# Nanobody variants against a RimI-like acetylase

The target was a ribosomal protein S18 acetylase RimI-like enzyme from Actinomycetes: MSITVRPCTPADEEAWLRCRVLSFLHSAYFDDVRTAHSVPAPGLRPEDSLQWVAEDEAGTIVGVLDVEAGAAGTAEENLATIDTVAVHPDHRGRGIAGSLLAALLPHLPARVTTLDAWTRDDAAAHAWYRAEGFAVDQVYLHVYADDALDDAVALEGFTTPEGLSVPVKAFLHARLEDETALRRRFRRVHRCHRFVREVAR

The starting binder was a 119-residue nanobody (VHH): EVQLVESGGGLVQPGGSLRLSCAASGFSLSRYGVSWVRQAPGKGLEWIGRIFIDGSIEYNPSLQSLVTISRDNSKNTLYLQMNSLRAEDTATYYCARSRNRHSPILAYWGQGTTVTVSS

A model of the two together, with the target as the first chain:
């Protein structure tokens, strides 16, 4: 089966959204849903936002990769970040994410020397990042509180504006050293890892 | 929808002062790092400084004596105070936010406000 890897175009938006949401549905990212393709700020950094897709023989988008580079002149000018990497669930195990990355890397601005990504605990994602030469250098926690699932008092203690009740759901960041205590209190806790690699030229 | 709108630009004489505003909507300034960046006519971008979520501020060392960044969380507005302005400070001034809370790469930019320093 033949896969074509190419830059994303505006005509791809619906297919991009479908591929992303389907890829995430049964993963740690099930609640990371977008209704529009992410775009850079108007007119300022078109060369610093690389958006690529993988297309099968039938014209179906089966993989997506979005990378944002720091603008020249800014403190982050040597860094690029993977914003989204996703493969259609019916096309996994075919090396599509790797093909997207290999095709995109030469198009990064020459000033970029470091590529990173931040990802939740997902064994397949971690295995892919390690296979592509990334290593972890930072970890923190994503904590999700939900009054339907967690201890009812878990959401008390927030200061809320006049006229609002305590939150019914919350998304919180926490330190790794507090993980054991937090996992006793909250059902959904993810380690969020920063994966980093060099960009060879 | 994440938006950043700069205002307060205009014509100012050398040696003068100006305060720029960046009104944020669709997110809280207290939850993201936000930067000031400028672009002089015909030049590349030049980073001015940023405010981190904890309120600490980092400046471009070459501009540190000329600028002060501040934030008013109740108005969801970021400020850039510029003093002792020179002709080389003529530029379009942008505020910008990262795409997410952990990445420093700027993804959401305002349309900019123009400052002209001229006699």
């Amino acid at each position: 089966m033949s896969i074509t890897v190419r830059p994303c175009t505006p005509a791809d938006e619906e297919a991009w959204l479908r591929c992303r949401v389907l890829s995430f549905l049964h993963s740690a990212y099930f609640d990371d849903v977008r209704t529009a393709h992410s775009v850079p700020a108007p007119g300022l950094r078109p060369e610093d936002s690389l958006q690529w897709v993988a297309e099968d023989e039938a014209g179906t988008i089966v993989g997506v990769l979005d990378v944002e580079a720091g603008a020249a002149g800014t403190a982050e000018e040597n860094l690029a970040t993977i914003d989204t990497v996703a493969v259609h669930p019916d096309h996994r195990g075919r090396g599509i994410a790797g093909s997207l990355l290999a095709a995109l890397l030469p198009h990064l601005p020459a000033r970029v020397t470091t590529l990173d990504a931040w990802t939740r605990d997902d064994a397949a994602a971690h295995a892919w990042y390690r296979a592509e030469g990334f290593a972890v250098d930072q970890v923190y926690l994503h904590v999700y509180a939900d009054d339907a699932l967690d201890d009812a008092v878990a959401l008390e203690g927030f200061t809320t504006p006049e006229g609002l009740s305590v939150p019914v759901k919350a998304f919180l960041h926490a330190r790794l050293e507090d993980e054991t205590a937090l996992r006793r209190r909250f059902r959904r806790v993810h380690r969020c890892h920063r994966f980093v690699r060099e960009v060879a030229r | 929808e994440v938006q950043l709108v700069e205002s307060g630009g205009g014509l100012v004489q050398p040696g003068g002062s100006l305060r720029l505003s960046c009104a944020a909507s669709g997110f809280s300034l207290s939850r993201y790092g936000v930067s000031w960046v400028r672009q002089a006519p015909g030049k590349g971008l030049e980073w001015i400084g940023r405010i981190f979520i904890d309120g600490s501020i980092e400046y471009n060392p070459s501009l540190q004596s000329l600028v002060t960044i501040s934030r008013d969380n109740s108005k969801n507005t970021l400020y850039l105070q510029m003093n002792s302005l020179r002709a080389e400070d003529t530029a379009t001034y942008y505020c910008a936010r990262s795409r997410n809370r952990h990445s420093p790469i700027l993804a959401y930019w305002g349309q900019g406000t123009t400052v002209t320093v001229s006699s």

The site combined strand residues, including E68, L79, W118, Y140 and H173, with a loop spanning G70 to E76. In the binder's CDR3, R99 formed a salt bridge with target E68, R101 and H102 met the target's aromatic rings, and P104, I105 and L106 lay against the loop and its flanking strands. Binder R50, in CDR2, paired with target E76. In the framework, W47 made a backbone hydrogen bond to target G73, and W109 touched target L44.

Numbering is sequential along each chain, not by an antibody scheme. All structures were computed, so every binding effect is a prediction rather than a measurement.

## V34M

The model indicated greatly improved binding for V34M over the starting design. Neither side chain at this CDR1 position kept contact with the target, although binder R50 gained packing against target A75. Methionine may have supported the binding loops by filling the nanobody's interior better. The replacement was carried forward.

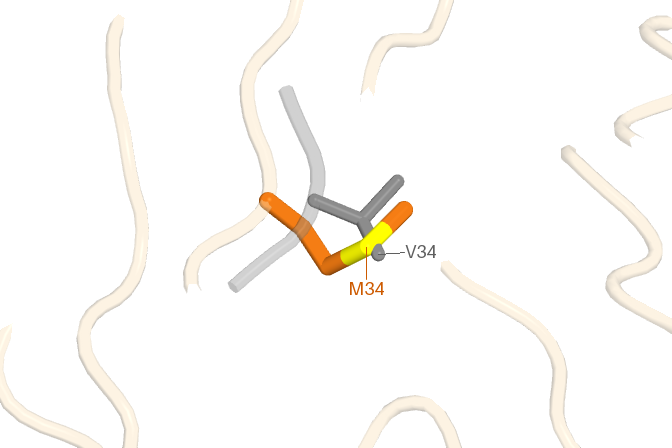
V34M, with the old side chain gray and the new one orange; target residues, otherwise blue, are too distant to appear. These views use one predicted model apiece and draw its polar contacts as dashes; only those that persist from model to model count as bonds in the text.

## G33H+N100G

After G33H+N100G, the binder was predicted to hold on far more loosely than the best design so far. Neither G33 in CDR1 nor N100 in CDR3 had steady target contacts, and the mutant could not be placed reliably. Contacts did not explain the loss, though removing one glycine and adding another could have changed loop shape.

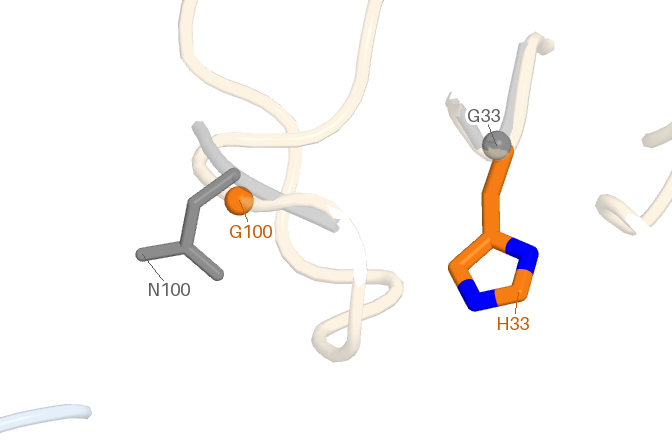
G33H+N100G laid onto the earlier pose, with no target residue near enough to draw.

## S103P

S103P may have made the binder much less potent than the best design so far. This CDR3 serine had only grazed target T81 and W118, yet no dependable complex emerged with proline. Its ring perhaps restricted the backbone and displaced neighboring contact residues.

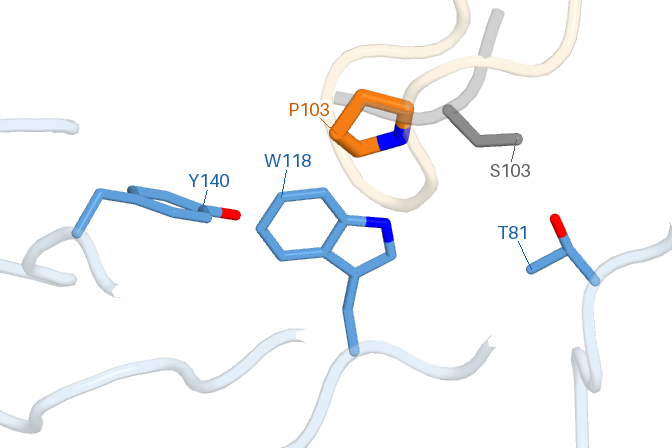
S103P beside target T81, W118 and Y140.

## I57T+H102D

I57T+H102D likely made a far looser binder than the best design so far. I57 in CDR2 had no lasting contact, whereas binder H102 had rested on target W118 and hydrogen-bonded to Y140. The mutant's position was uncertain. A small, charged aspartate seemed ill suited to that aromatic surface, but its effect was not isolated.

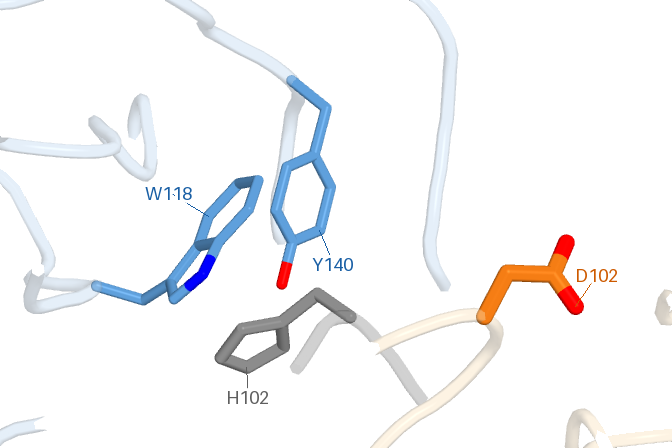
H102D overlaid on the earlier pose, with target W118 and Y140.

## P104N

With the best design so far as the baseline, P104N sharply lowered predicted affinity. The proline had sat against target E76 and L79, and asparagine gave no convincing bound arrangement. A flexible, polar residue probably sacrificed both nonpolar packing and CDR3 rigidity.

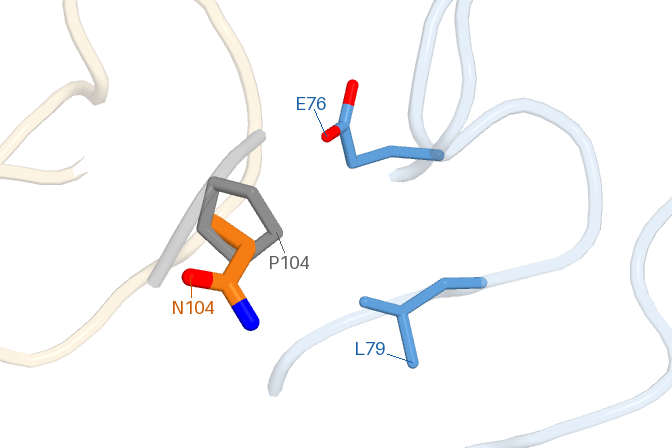
P104N with target E76 and L79.

## H102I+I105H

Against the best design so far, H102I+I105H likely lost heavily on binding. Isoleucine could not supply H102's hydrogen bond to target Y140, while histidine put a polar ring where I105 had fitted against target E68–G70 and L79–T81. The new contacts were unresolved, and either replacement could have been responsible.

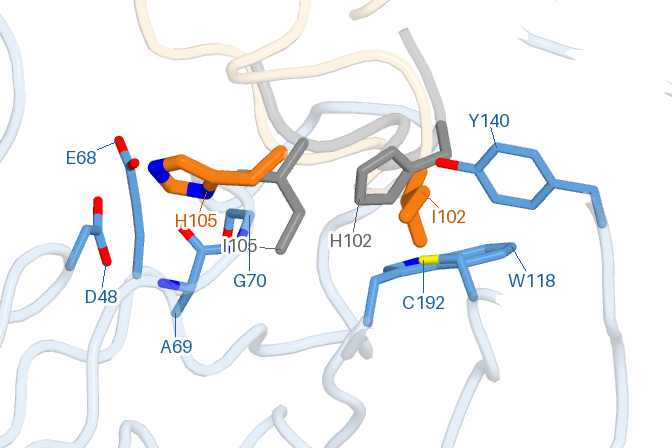
H102I+I105H on the earlier pose, with target residues including E68, A69, G70, W118 and Y140.

## I53Y+I105V

Modeling showed severely impaired binding for I53Y+I105V relative to the best design so far. I53 in CDR2 had not steadily touched the target, while valine shortened the closely packed I105. With no reliable complex, this pair alone could not separate added bulk from lost packing.

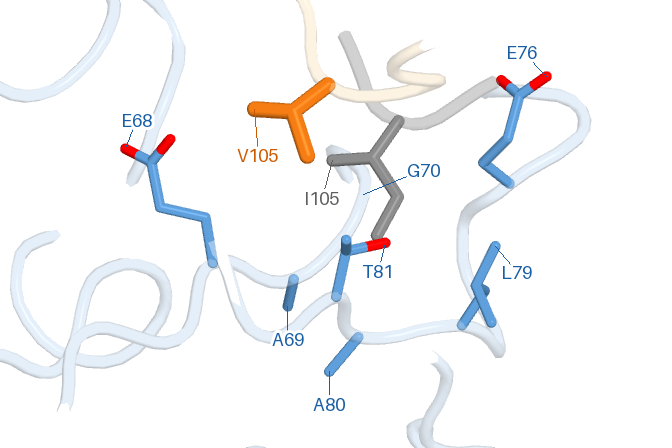
I105V from this pair, with target E68–G70, E76 and L79–T81.

## I105F

After I105F, the binder's expected grip was much looser than that of the best design so far. Phenylalanine kept the position hydrophobic but yielded no trustworthy placement. The surface around target A69, G70 and A80 probably suited isoleucine's shape better than a broad, flat ring.

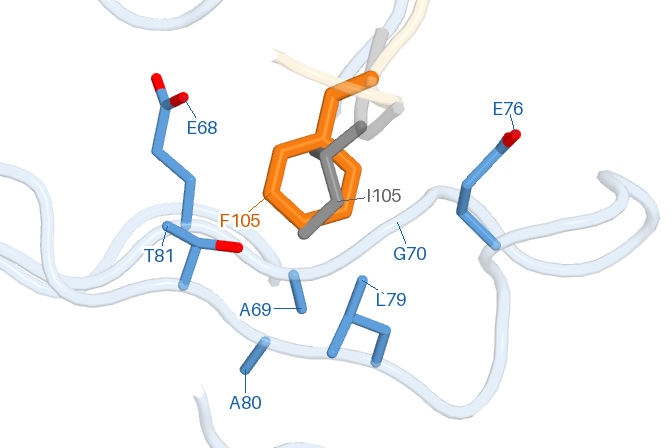
I105F beside target E68–G70, E76 and L79–T81.

## R101G+I105V

R101G+I105V may have left the binder far less potent than the best design so far. Glycine removed the CDR3 side chain that had leaned on target H173, and valine again trimmed I105. The binding mode was unclear, as was each replacement's share of the loss.

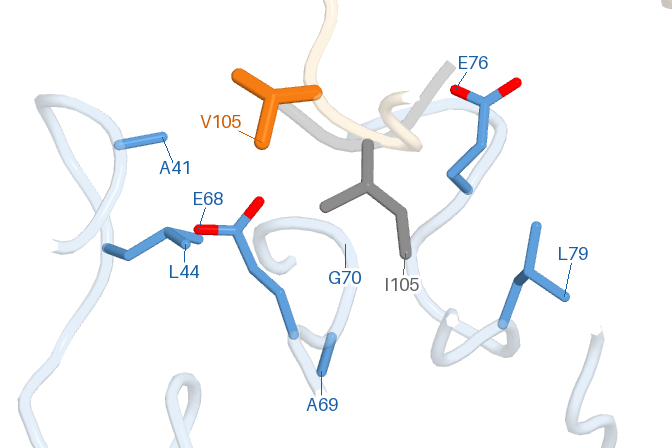
I105V from this mutant, with target A41, L44, E68–G70, E76 and L79.

## I105V

I105V alone likely produced a much looser binder than the best design so far. Valine is just one carbon smaller, yet no credible complex remained, suggesting that isoleucine's reach across the target strands mattered. This replacement could have accounted for both earlier losses involving it, leaving the effects of I53Y and R101G unknown.

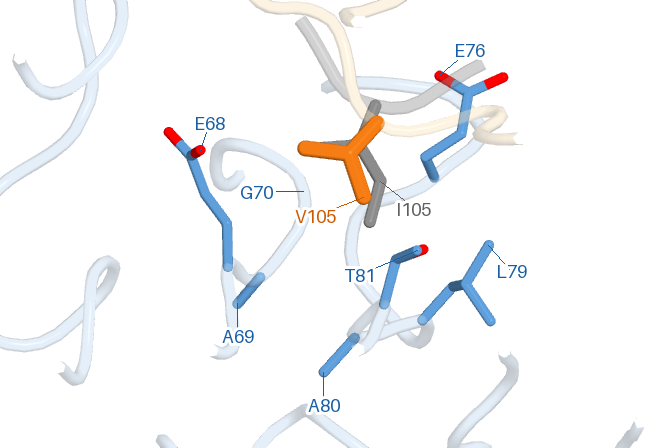
I105V alone, with target E68–G70, E76 and L79–T81.

## R99V

Taking the best design so far as the baseline, R99V greatly reduced computed affinity. In that design, R99 formed salt bridges with target E68 and D83. The mutant's geometry was uncertain, but valine presumably lacked the length and charge to engage this acidic patch.

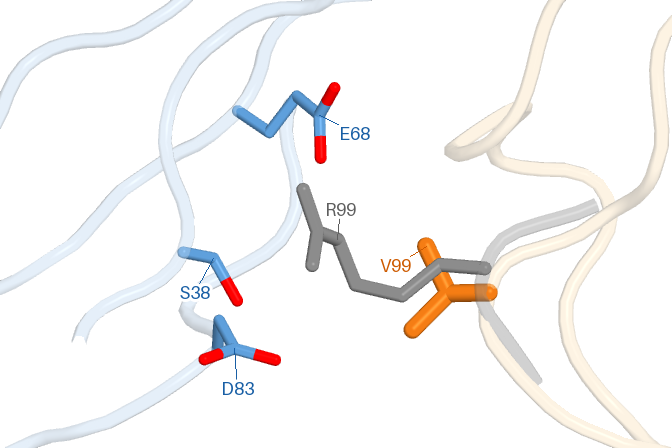
R99V superimposed on the earlier pose, with target S38, E68 and D83.

## R99D+L106N

Against the best design so far, R99D+L106N likely lost by a wide margin. Aspartate could have been repelled by target E68 and D83, R99's former partners, while asparagine replaced a leucine that had covered target T74. No firm placement emerged, and the two effects could not be separated.

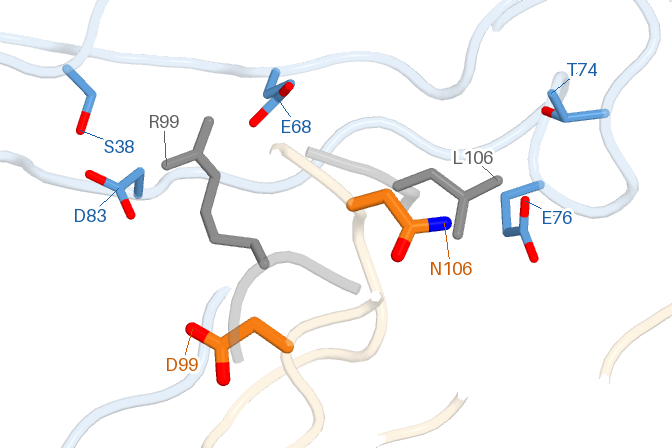
R99D+L106N on the earlier pose, with target S38, E68, T74, E76 and D83.

## L29I+R31N

The model reported improved binding for L29I+R31N over the best design so far. Neither CDR1 position held a steady target contact before or after, so direct contacts did not explain the gain. An effect on loop conformation was possible. Both replacements were carried forward alongside V34M.

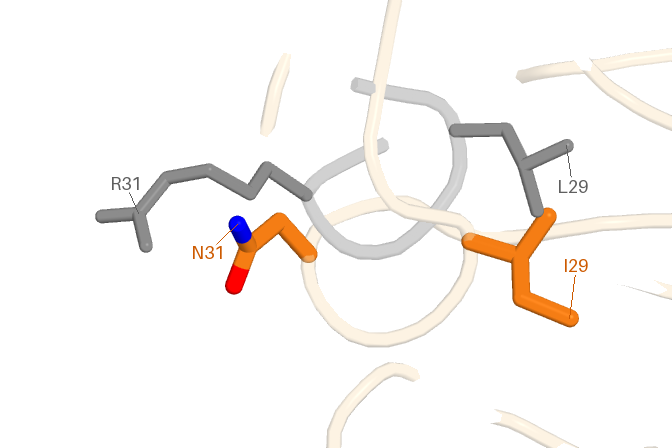
L29I+R31N, with no target residue within drawing range.

## R99N+R101N

After R99N+R101N, the modeled binder held on far more loosely than the best design so far. N99 hydrogen-bonded to target E68 in place of arginine's salt bridge and packing, N101 still touched target H173, and binder A107 gained a backbone hydrogen bond to target G43. The pair also removed R99's unfavorable closeness to the positive target R34. Losing the salt bridge plausibly outweighed these benefits, consistent with R99V, although R101N may have contributed.

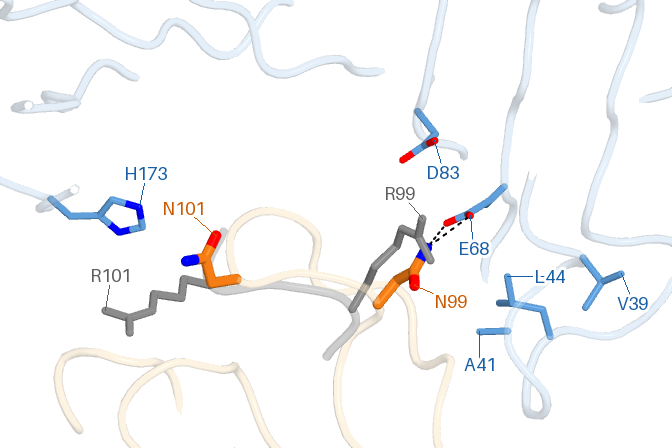
R99N+R101N with target V39, A41, L44, E68, D83 and H173.

## R50W+P104Q

R50W+P104Q may have rendered the binder much less potent than the best design so far. R50 had touched target A75 and paired with E76, while P104 had met target E76 and L79. The mutant could not be positioned with confidence, and either replacement could have disrupted the fit around that glutamate.

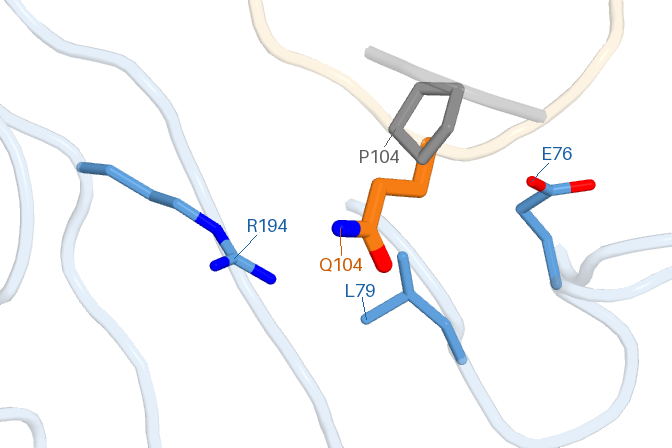
P104Q beside target E76, L79 and R194.

## R50K+R99N

R50K+R99N likely gave a far looser binder than the best design so far. The arginines had formed salt bridges with target E76 and E68, respectively. Lysine preserved the charge at position 50, but asparagine removed it at 99. The complex was poorly defined, and whether lysine alone would have served remained open.

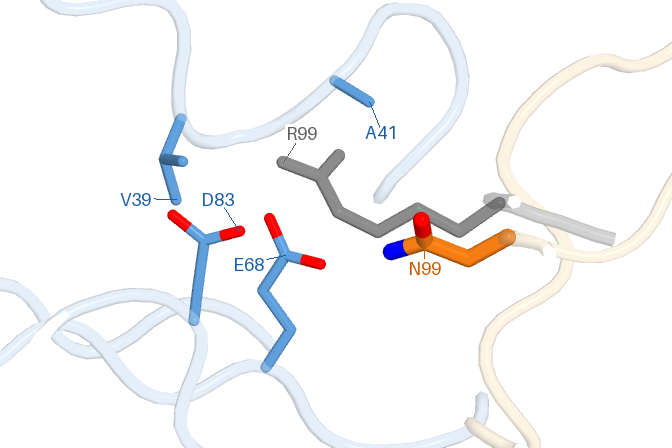
R99N laid onto the earlier pose, with target V39, A41, E68 and D83.

## S35D+I105P

Relative to the best design so far, S35D+I105P steeply lowered predicted affinity. S35 in CDR1 had brushed target E76, so aspartate risked charge repulsion. Proline could have bent CDR3 and given up I105's packing against target A69, G70, L79 and A80. No dependable structure was available to distinguish these explanations.

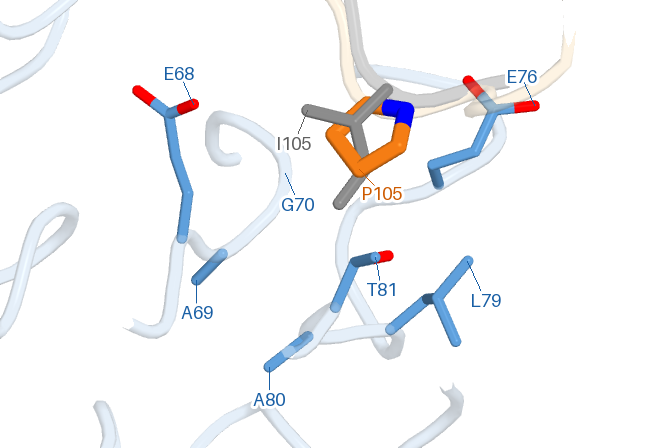
I105P with target E68–G70, E76 and L79–T81.

## L29I+R31N+V34M and what the target favors

The overall best design carried L29I+R31N+V34M and was predicted to bind far better than the start, with a confidently modeled interface: EVQLVESGGGLVQPGGSLRLSCAASGFSISNYGMSWVRQAPGKGLEWIGRIFIDGSIEYNPSLQSLVTISRDNSKNTLYLQMNSLRAEDTATYYCARSRNRHSPILAYWGQGTTVTVSS

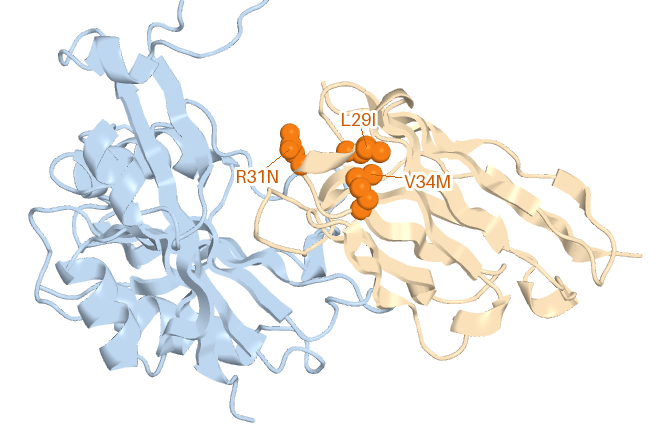
The final complex, with the target pale blue, the binder pale orange and the L29I+R31N+V34M side chains as orange spheres.

The predictions favored keeping the contact residues and adjusting CDR1 away from the interface, with methionine at 34 and the I29/N31 pair. Single replacements gave the clearest support for isoleucine at binder position 105, fitted against the target strands; proline at 104, against target E76 and L79; and a long, positive arginine at 99, reaching target E68.

Support for the other contacts came only from paired replacements: binder R50 for its charge opposite target E76, H102 for its ring against target W118 and Y140, and L106 for nonpolar packing on target T74. The need for binder R101 remained unsettled. Framework L45, W47 and W109 lined the target's G73–A75 stretch but were never varied.

The predictions argued against shrinking or enlarging binder I105, removing the positive charge at 99, putting a polar residue at 104, or introducing proline at 103.